Editing a minibinder against a bacterial DUF1573 domain-containing protein

The target is a bacterial DUF1573 domain-containing protein: MPPGGEGKISIKVNTSGRSGKMSKTATVYTNDKKRPQIKLTISGLVEKFVIVKPKVVRLNGRSGEPLKSSVTITPREKYPFKIIKSEAKKGLNIRFKLEEVKKEKVTEYLLTVENVMNKKGRYFDTVSLKTDSKIRPEIQIKVYGNISEEKKDVKK

The starting minibinder is: DDNNTIYKRFVVEVDGEKLTLPSFNGKAKIAPYTVSGSSYDISAEAEKKDNTVTVTFTFKKRKDKDDN

Computed backbone of the complex, before any changes:
Amino acid sequence: MPPGGEGKISIKVNTSGRSGKMSKTATVYTNDKKRPQIKLTISGLVEKFVIVKPKVVRLNGRSGEPLKSSVTITPREKYPFKIIKSEAKKGLNIRFKLEEVKKEKVTEYLLTVENVMNKKGRYFDTVSLKTDSKIRPEIQIKVYGNISEEKKDVKK
Amino acid sequence: DDNNTIYKRFVVEVDGEKLTLPSFNGKAKIAPYTVSGSSYDISAEAEKKDNTVTVTFTFKKRKDKDDN
């Protein structure tokens, strides 16, 4: 704590990948003999906006074989939204479709992604889903492809 | 980015005294608070950027403090 008229201290909290209660504490040491320490605490609640299961699309398989995988996107009742537009950010190695699945309380979405890479290789892409939500206008679904060589080897 | 869209409510405490920020997007300010038994006033500003929340506390020394 610098002496004199004014001092600043920052506490940073990374919320990526977490949900639930969190807390972070720092101790500030002052030149005030009556109060040599001041304890600062930041606490809060981290909530998920949307549930995506599984969390990412993984496409593991051989070139030349049909290969697709799906994730379910479930809006929470607390944070409703509709998906109004979708696109692949790169679009070179995948094709996808997005389907609505009406449930009693929410509309879920089924995102099915298909590999269109016709050779051995690895790739990464993202399906961008635009929403009508003020809280989160875009949801990004990561896609990982790991395509092995077309097959002469029955075991692979 | 990932499937962990985060909506946060913050409570900021100074020596156990709560200074509440229930929710915000972007920046929010916490009004100055006199630390009991000290010569300091504390104010704070919270900023959410990407997946990081930063709370910056400003300590200002006062000339006329009450004794505790």
């Amino acid at each position: 704590m610098p002496p004199g008229g004014e001092g600043k201290i920052s506490i940073k909290v990374n919320t990526s990948g977490r949900s639930g209660k969190m807390s972070k504490t720092a101790t500030v040491y002052t030149n005030d003999k009556k109060r040599p320490q001041i304890k600062l605490t930041i606490s809060g609640l981290v909530e998920k906006f949307v549930i995506v299961k599984p969390k990412v699309v993984r496409l593991n398989g051989r070139s030349g074989e049909p290969l697709k995988s799906s994730v379910t996107i479930t809006p929470r009742e607390k944070y409703p939204f509709k998906i109004i537009k979708s696109e692949a950010k790169k679009g070179l190695n995948i094709r996808f479709k997005l389907e609505e699945v009406k449930k009693e309380k929410v509309t879920e979405y089924l995102l099915t992604v298909e590999n269109v890479m016709n050779k051995k290789g690895r790739y990464f892409d993202t399906v961008s889903l635009k929403t009508d939500s003020k809280i989160r206008p875009e949801i990004q679904i990561k896609v990982y492809g790991n395509i092995s060589e077309e097959k002469k080897d029955v075991k692979k | 980015d990932d499937n962990n869209t985060i909506y946060k409510r913050f409570v900021v405490e100074v020596d156990g005294e709560k200074l509440t920020l229930p929710s915000f997007n972007g920046k929010a300010k916490i009004a100055p608070y006199t630390v009991s038994g000290s010569s300091y006033d504390i104010s704070a500003e919270a900023e959410k950027k990407d997946n990081t929340v930063t709370v910056t506390f400003t300590f200002k020394k006062r000339k006329d403090k009450d004794d505790n």

All structures and changes in binding described here are computed, and none has been checked by measurement.

What do Glu13Asp and Asp67Asn do to the starting design? The pair ranks about the same, so the start remains the incumbent, the best design so far. Binder residue 13 keeps its backbone hydrogen bond and packing with target Thr41 despite the shorter side chain. Binder residue 67 loses its charge and its salt bridge to target Lys34, while new hydrogen bonds appear elsewhere, to target Thr15 and Asn31.

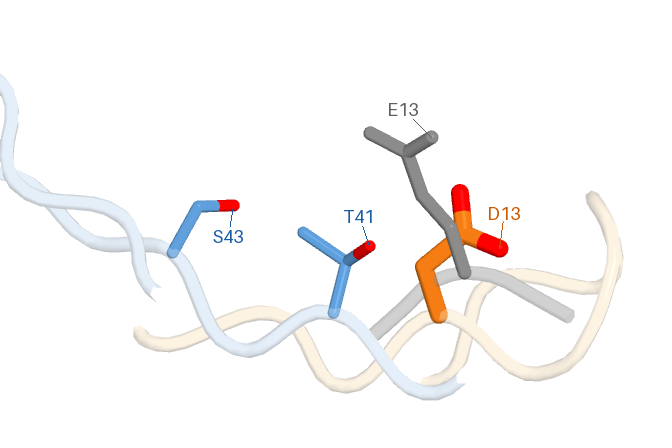
Glu13Asp beside target Thr41 and Ser43, with the old side chain in gray, the new one in orange and target residues in blue. Here and below, any dashes link polar atoms that lie close in one sampled model; the text follows the consensus of the predictions, so the two can differ.

How does a trial of Ile6Tyr with Phe10Lys fare? It is computed to be neutral, and neither edit is kept. Binder Ile6 only grazes target Val46 and Glu47, whereas tyrosine forms a backbone hydrogen bond with Glu47 and rests against target Tyr79 and Ile135. Lysine at binder position 10 gives up the phenylalanine's packing against target Ile42. A gain and a loss may cancel, but this trial cannot separate them.

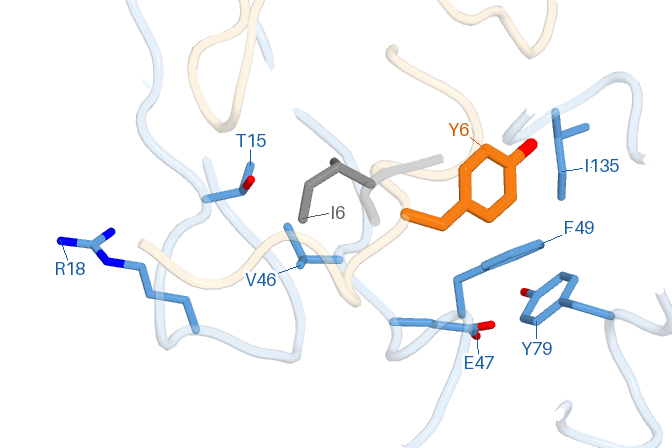
Ile6Tyr among target residues including Val46, Glu47, Tyr79 and Ile135.

What happens with Asp15Tyr and Val55Gln? The design underperforms in silico and is dropped. In the incumbent, binder Asp15 forms a loop salt bridge with target Arg35, and binder Val55 pairs its backbone with target Ile11 while touching target Ile42. The variant cannot be placed reliably, so its contacts are unknown. Removing the charge or putting a polar amide against a hydrophobic residue could each be responsible.

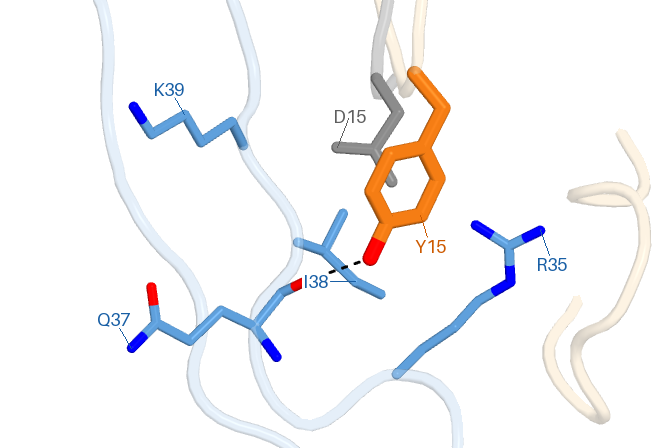
Asp15Tyr with target Arg35, Gln37, Ile38 and Lys39.

Does Thr56Met change the ranking? It is level by the score, and the incumbent stays. This binder strand position lies against target Lys8, and its threonine hydrogen bonds to target Ser10. Methionine lacks the hydroxyl but packs against both residues, which suggests that this hydrogen bond is replaceable.

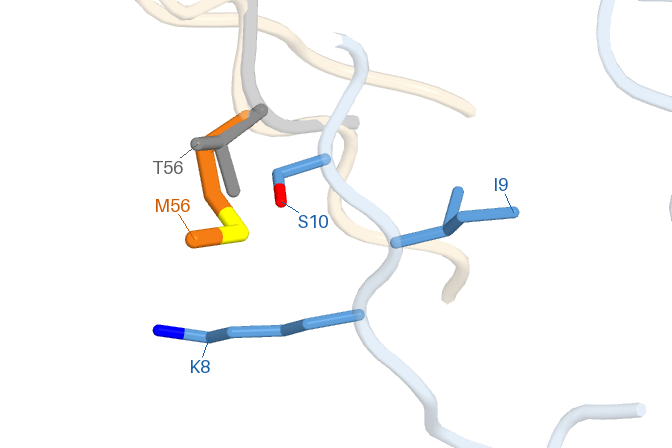
Thr56Met near target Lys8, Ile9 and Ser10, with the old binder laid onto the new pose.

What does Glu13Asp do alone? It ties with the incumbent and is not carried forward. Either acid pairs with target Thr41 through the backbone, a contact that should depend little on side-chain length. Read alongside the first trial, this also suggests that the salt bridge from binder Asp67 contributes little.

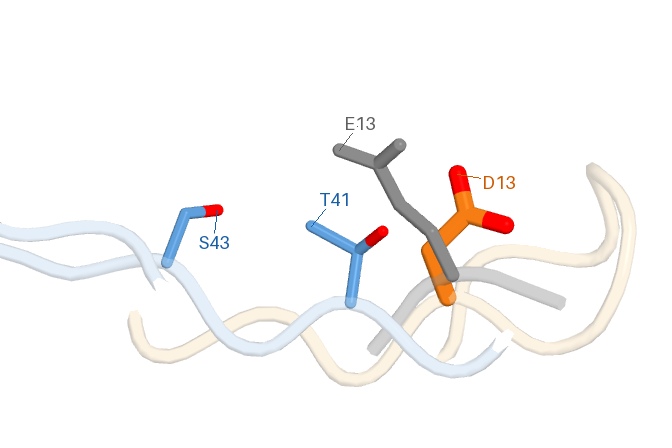
Glu13Asp next to target Thr41 and Ser43.

How do Ile6Ala and Thr34Ser compare with the incumbent? Together they outperform it in silico, and both are kept. Alanine at position 6, in the binder's first strand, makes a backbone hydrogen bond with target Glu47 and nestles against target Phe49 and Tyr79, where isoleucine hardly engaged. Binder loop residue 34 has no lasting target contact in either form. The contacts point to better seating of the first strand, though neither edit is tested alone.

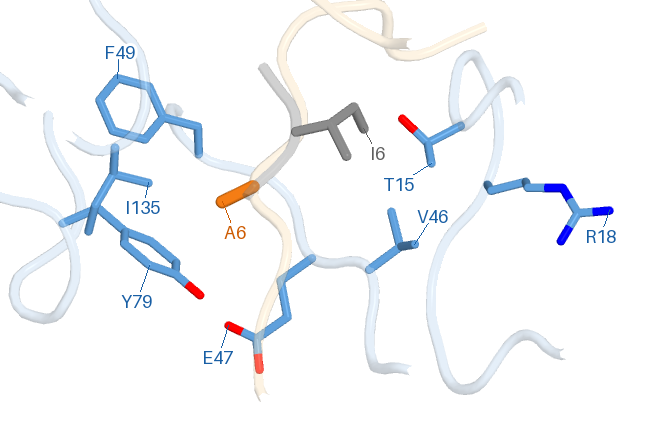
Ile6Ala among target residues including Glu47, Phe49 and Tyr79.

What follows from Ala6Val with Tyr7Phe? The pair is expected to enhance affinity, and this design becomes the incumbent. Binder Val6 retains alanine's contacts and also reaches target Ile135. Binder Tyr7 only brushed target Leu45 and Val46, but phenylalanine lies against target Thr15, Met22 and the stretch from Ile42 to Val46. Losing the hydroxyl plausibly lets the ring settle in without burying a polar group, although the two edits may share the credit.

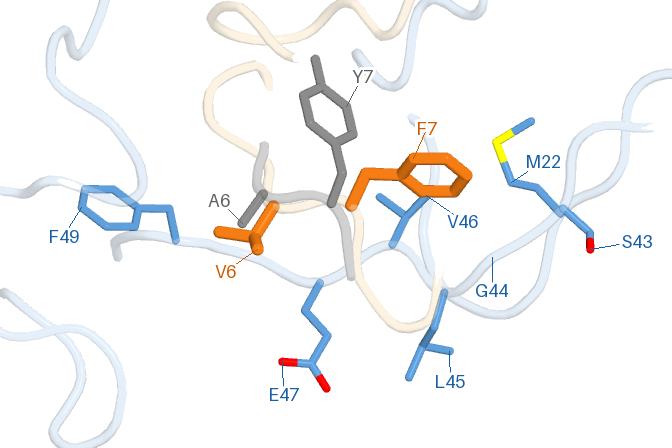
Ala6Val and Tyr7Phe with target Met22, Ser43 through Glu47, and Phe49.

Where do Val6Ala and Ile42Thr leave the design? It ranks far worse, so both edits are discarded. Binder residue 6 loses its reach to target Ile135. Binder Ile42 had only a light touch on target Ile38 and Leu40, and threonine holds no stable contact there. Binder Phe7 and Ser38 also lose some packing. The more polar threonine might unsettle the binder's own fold, but its share of the loss cannot be separated from alanine's.

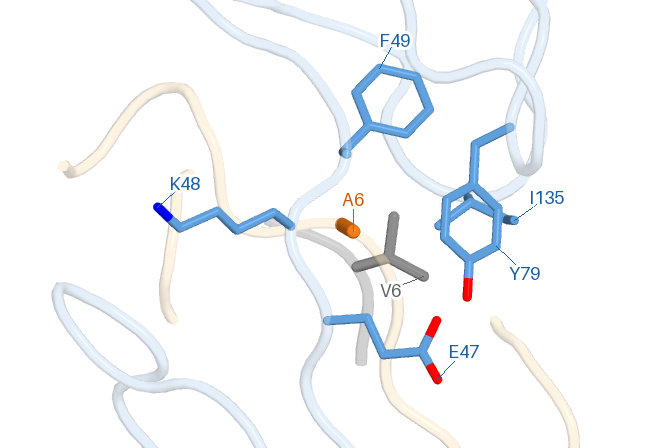
Val6Ala with target Glu47, Lys48, Phe49, Tyr79 and Ile135.

What is the effect of Val11Ile and Val14Lys? They are computed to be unfavorable, and the incumbent stands. Both sit in the binder's second strand, where residue 11 keeps its backbone bond to target Ser43 and residue 14 still meets target Leu40. A charged lysine may suit that leucine poorly. Elsewhere, contacts with target Met1, Ile38 and Arg136 are lost as others form, so the cause is uncertain.

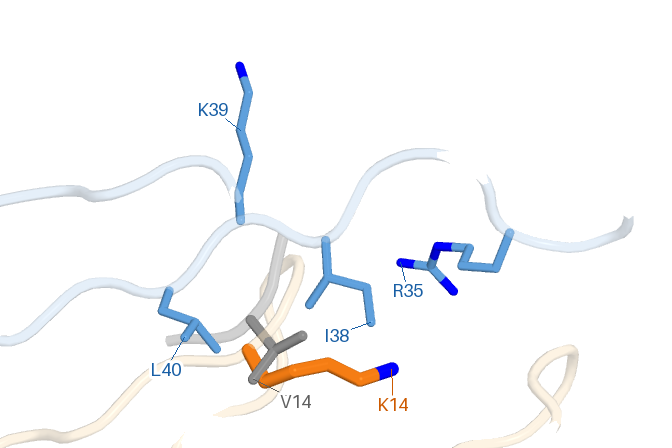
Val14Lys beside target Arg35, Ile38, Lys39 and Leu40.

Does Asn51Asp make a difference? The ranking hardly moves, and the edit is not adopted. This binder loop residue keeps its backbone bonds to target Thr15, while hydrogen bonds to target Ser16 and Arg136 give way to a salt bridge with Arg136. The exchange appears to be about even, perhaps because a charge pays more to shed its water.

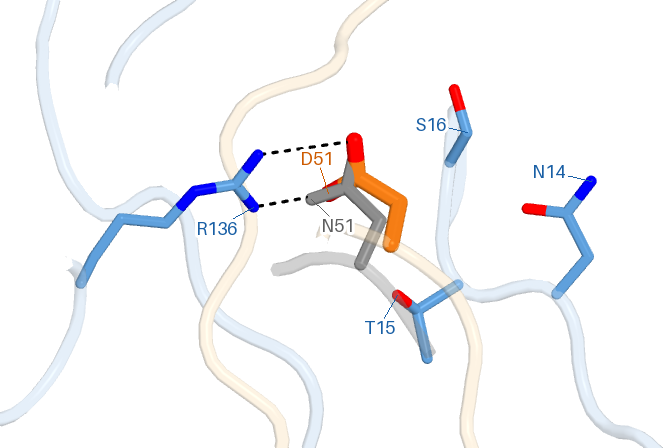
Asn51Asp with target Asn14, Thr15, Ser16 and Arg136.

How do Gly26Ile and Lys48Arg perform? They match the incumbent in silico and are left behind. Neither original binder residue has a persistent target contact. The new isoleucine skims target Lys134 and the arginine leans on target Ile135, but these added contacts seem too peripheral to matter.

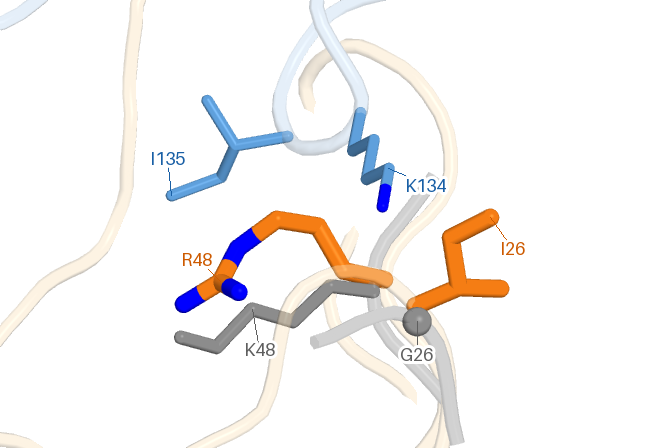
Gly26Ile and Lys48Arg near target Lys134 and Ile135.

What comes of Asp50His? It is inferior by the score, so aspartate stays. In the incumbent, the backbone of this binder loop residue hydrogen bonds to target Arg136, while its charge sits near the like charge of target Glu138. Histidine removes that apparent repulsion but loses the hydrogen bond, and binder Thr5 stops packing against target Thr15. Aspartate may support a loop shape that is worth more than relief of the repulsion.

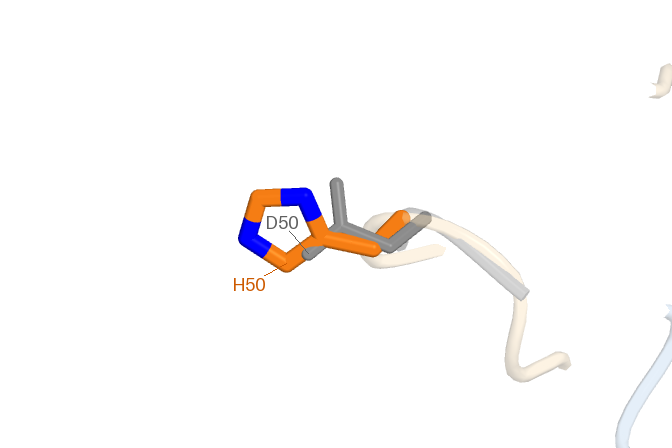
Asp50His with the old binder laid onto the new pose and no target residue close enough to draw.

How does the binder respond to Lys8Met? It underperforms by a large margin in silico, and the edit is rejected. Binder Lys8, in the first strand, pairs its backbone with target Leu45 and forms a salt bridge with target Glu47, packing against both. Methionine keeps none of this and touches target Val46 instead. Binder Asp2 and Thr5 also lose hydrogen bonds, to target Gly17 and Thr15. The lysine probably helps hold the whole N-terminal segment in place, despite the nearby positive charge of target Lys78.

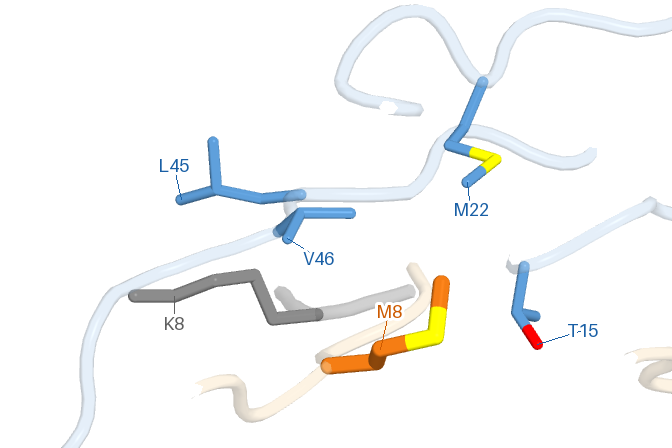
Lys8Met near target Thr15, Met22, Leu45 and Val46, with the old binder laid onto the new pose.

What if Lys48Arg and Asn51Asp are combined? The result is computed to be neutral, leaving the incumbent unchanged. Binder Asp51 again trades hydrogen bonds for a salt bridge with target Arg136. Binder Arg48 makes only glancing contact with target Ile135, where lysine made no steady one. This agrees with the earlier trials containing these edits.

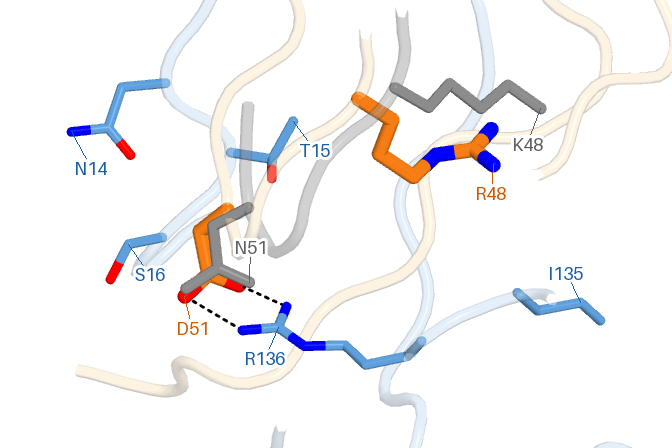
Asn51Asp and Lys48Arg with target Asn14, Thr15, Ser16, Ile135 and Arg136.

What is predicted for Asn4Glu with Thr52Phe? The pair is expected to reduce affinity and is not kept. Binder Glu4 gains a salt bridge to target Arg136, but loses asparagine's hydrogen bond to the backbone of target Gln140 and its packing against target Ile139. Binder Phe52 keeps contact with target Lys12 and adds target Asn14. Binder residues 2, 5 and 6 also shed contacts, which hints at a disturbed N-terminal segment, though either edit could contribute.

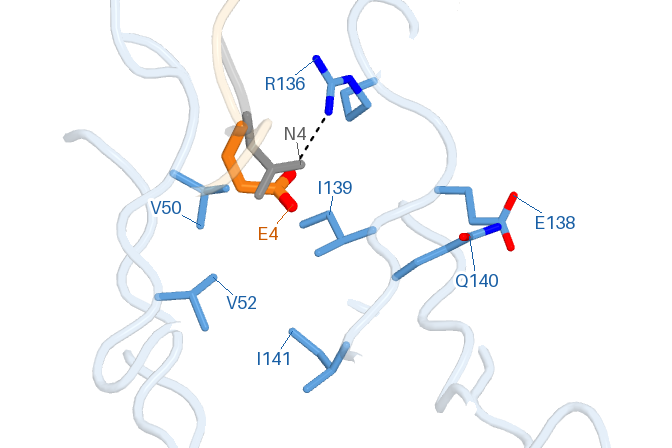
Asn4Glu among target residues including Val50, Arg136, Ile139 and Gln140.

How does Phe10Ile fare? It is superior by the score and becomes the incumbent. Phenylalanine at this binder loop position packs against target Ile42, while isoleucine only skirts target Ile42, Ser43 and Gly44, so the local contacts do not explain the gain. Elsewhere, binder Phe7 reaches target Val13 and binder Asp1 forms a salt bridge with target Lys142. The smaller hydrophobic side chain may let its neighbors settle differently.

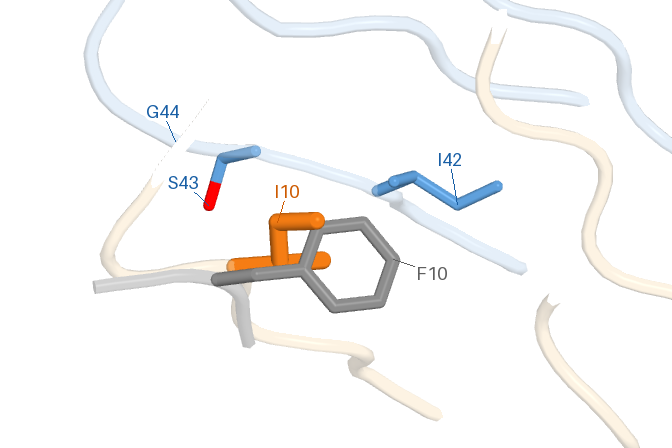
Phe10Ile beside target Ile42, Ser43 and Gly44.

The best design overall carries Ile6Val, Tyr7Phe, Phe10Ile and Thr34Ser. It ranks far better than the start, and its interface is predicted with confidence. Its sequence is: DDNNTVFKRIVVEVDGEKLTLPSFNGKAKIAPYSVSGSSYDISAEAEKKDNTVTVTFTFKKRKDKDDN

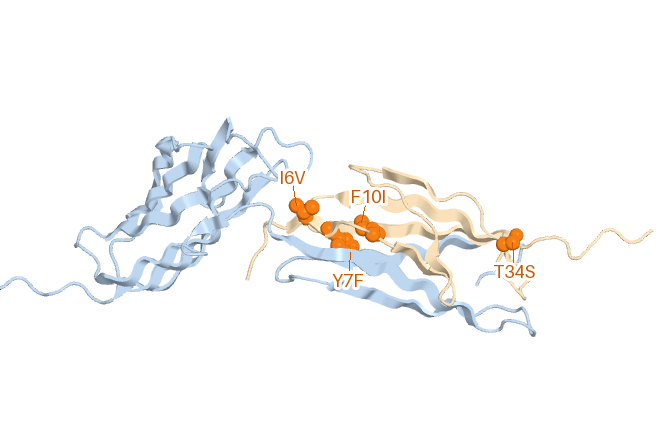
The whole final complex, with the target in pale blue, the binder in pale orange and side chains that differ from the start as orange spheres.

What, then, does this target want from a binder? The predictions favor strands that pair backbone to backbone with the target. Binder residues 6, 8, 11 and 13 follow the target from Glu47 back to Thr41, and alternate binder residues from 51 to 61 follow it from Thr15 back to Gly5. Along the latter stretch, binder Val55, Phe57 and Phe59 cover hydrophobic target residues, including Ile11, Leu40 and Ile42, though the two phenylalanines are never varied.

In the binder's first strand, the favored combination is a compact hydrophobic valine at 6 against target Phe49, Tyr79 and Ile135, a nonpolar ring at 7, and lysine at 8 facing target Glu47. Single edits support that lysine, isoleucine over phenylalanine at 10, and aspartate over histidine at 50. Paired edits suggest, less firmly, keeping binder Asn4 and Asp15 and avoiding polar or charged replacements for binder Val14, Ile42 and Val55. The edits tried at binder positions 13, 26, 48, 51, 56 and 67 make little computed difference, and a new salt bridge or an extra peripheral contact is not enough by itself to predict tighter binding.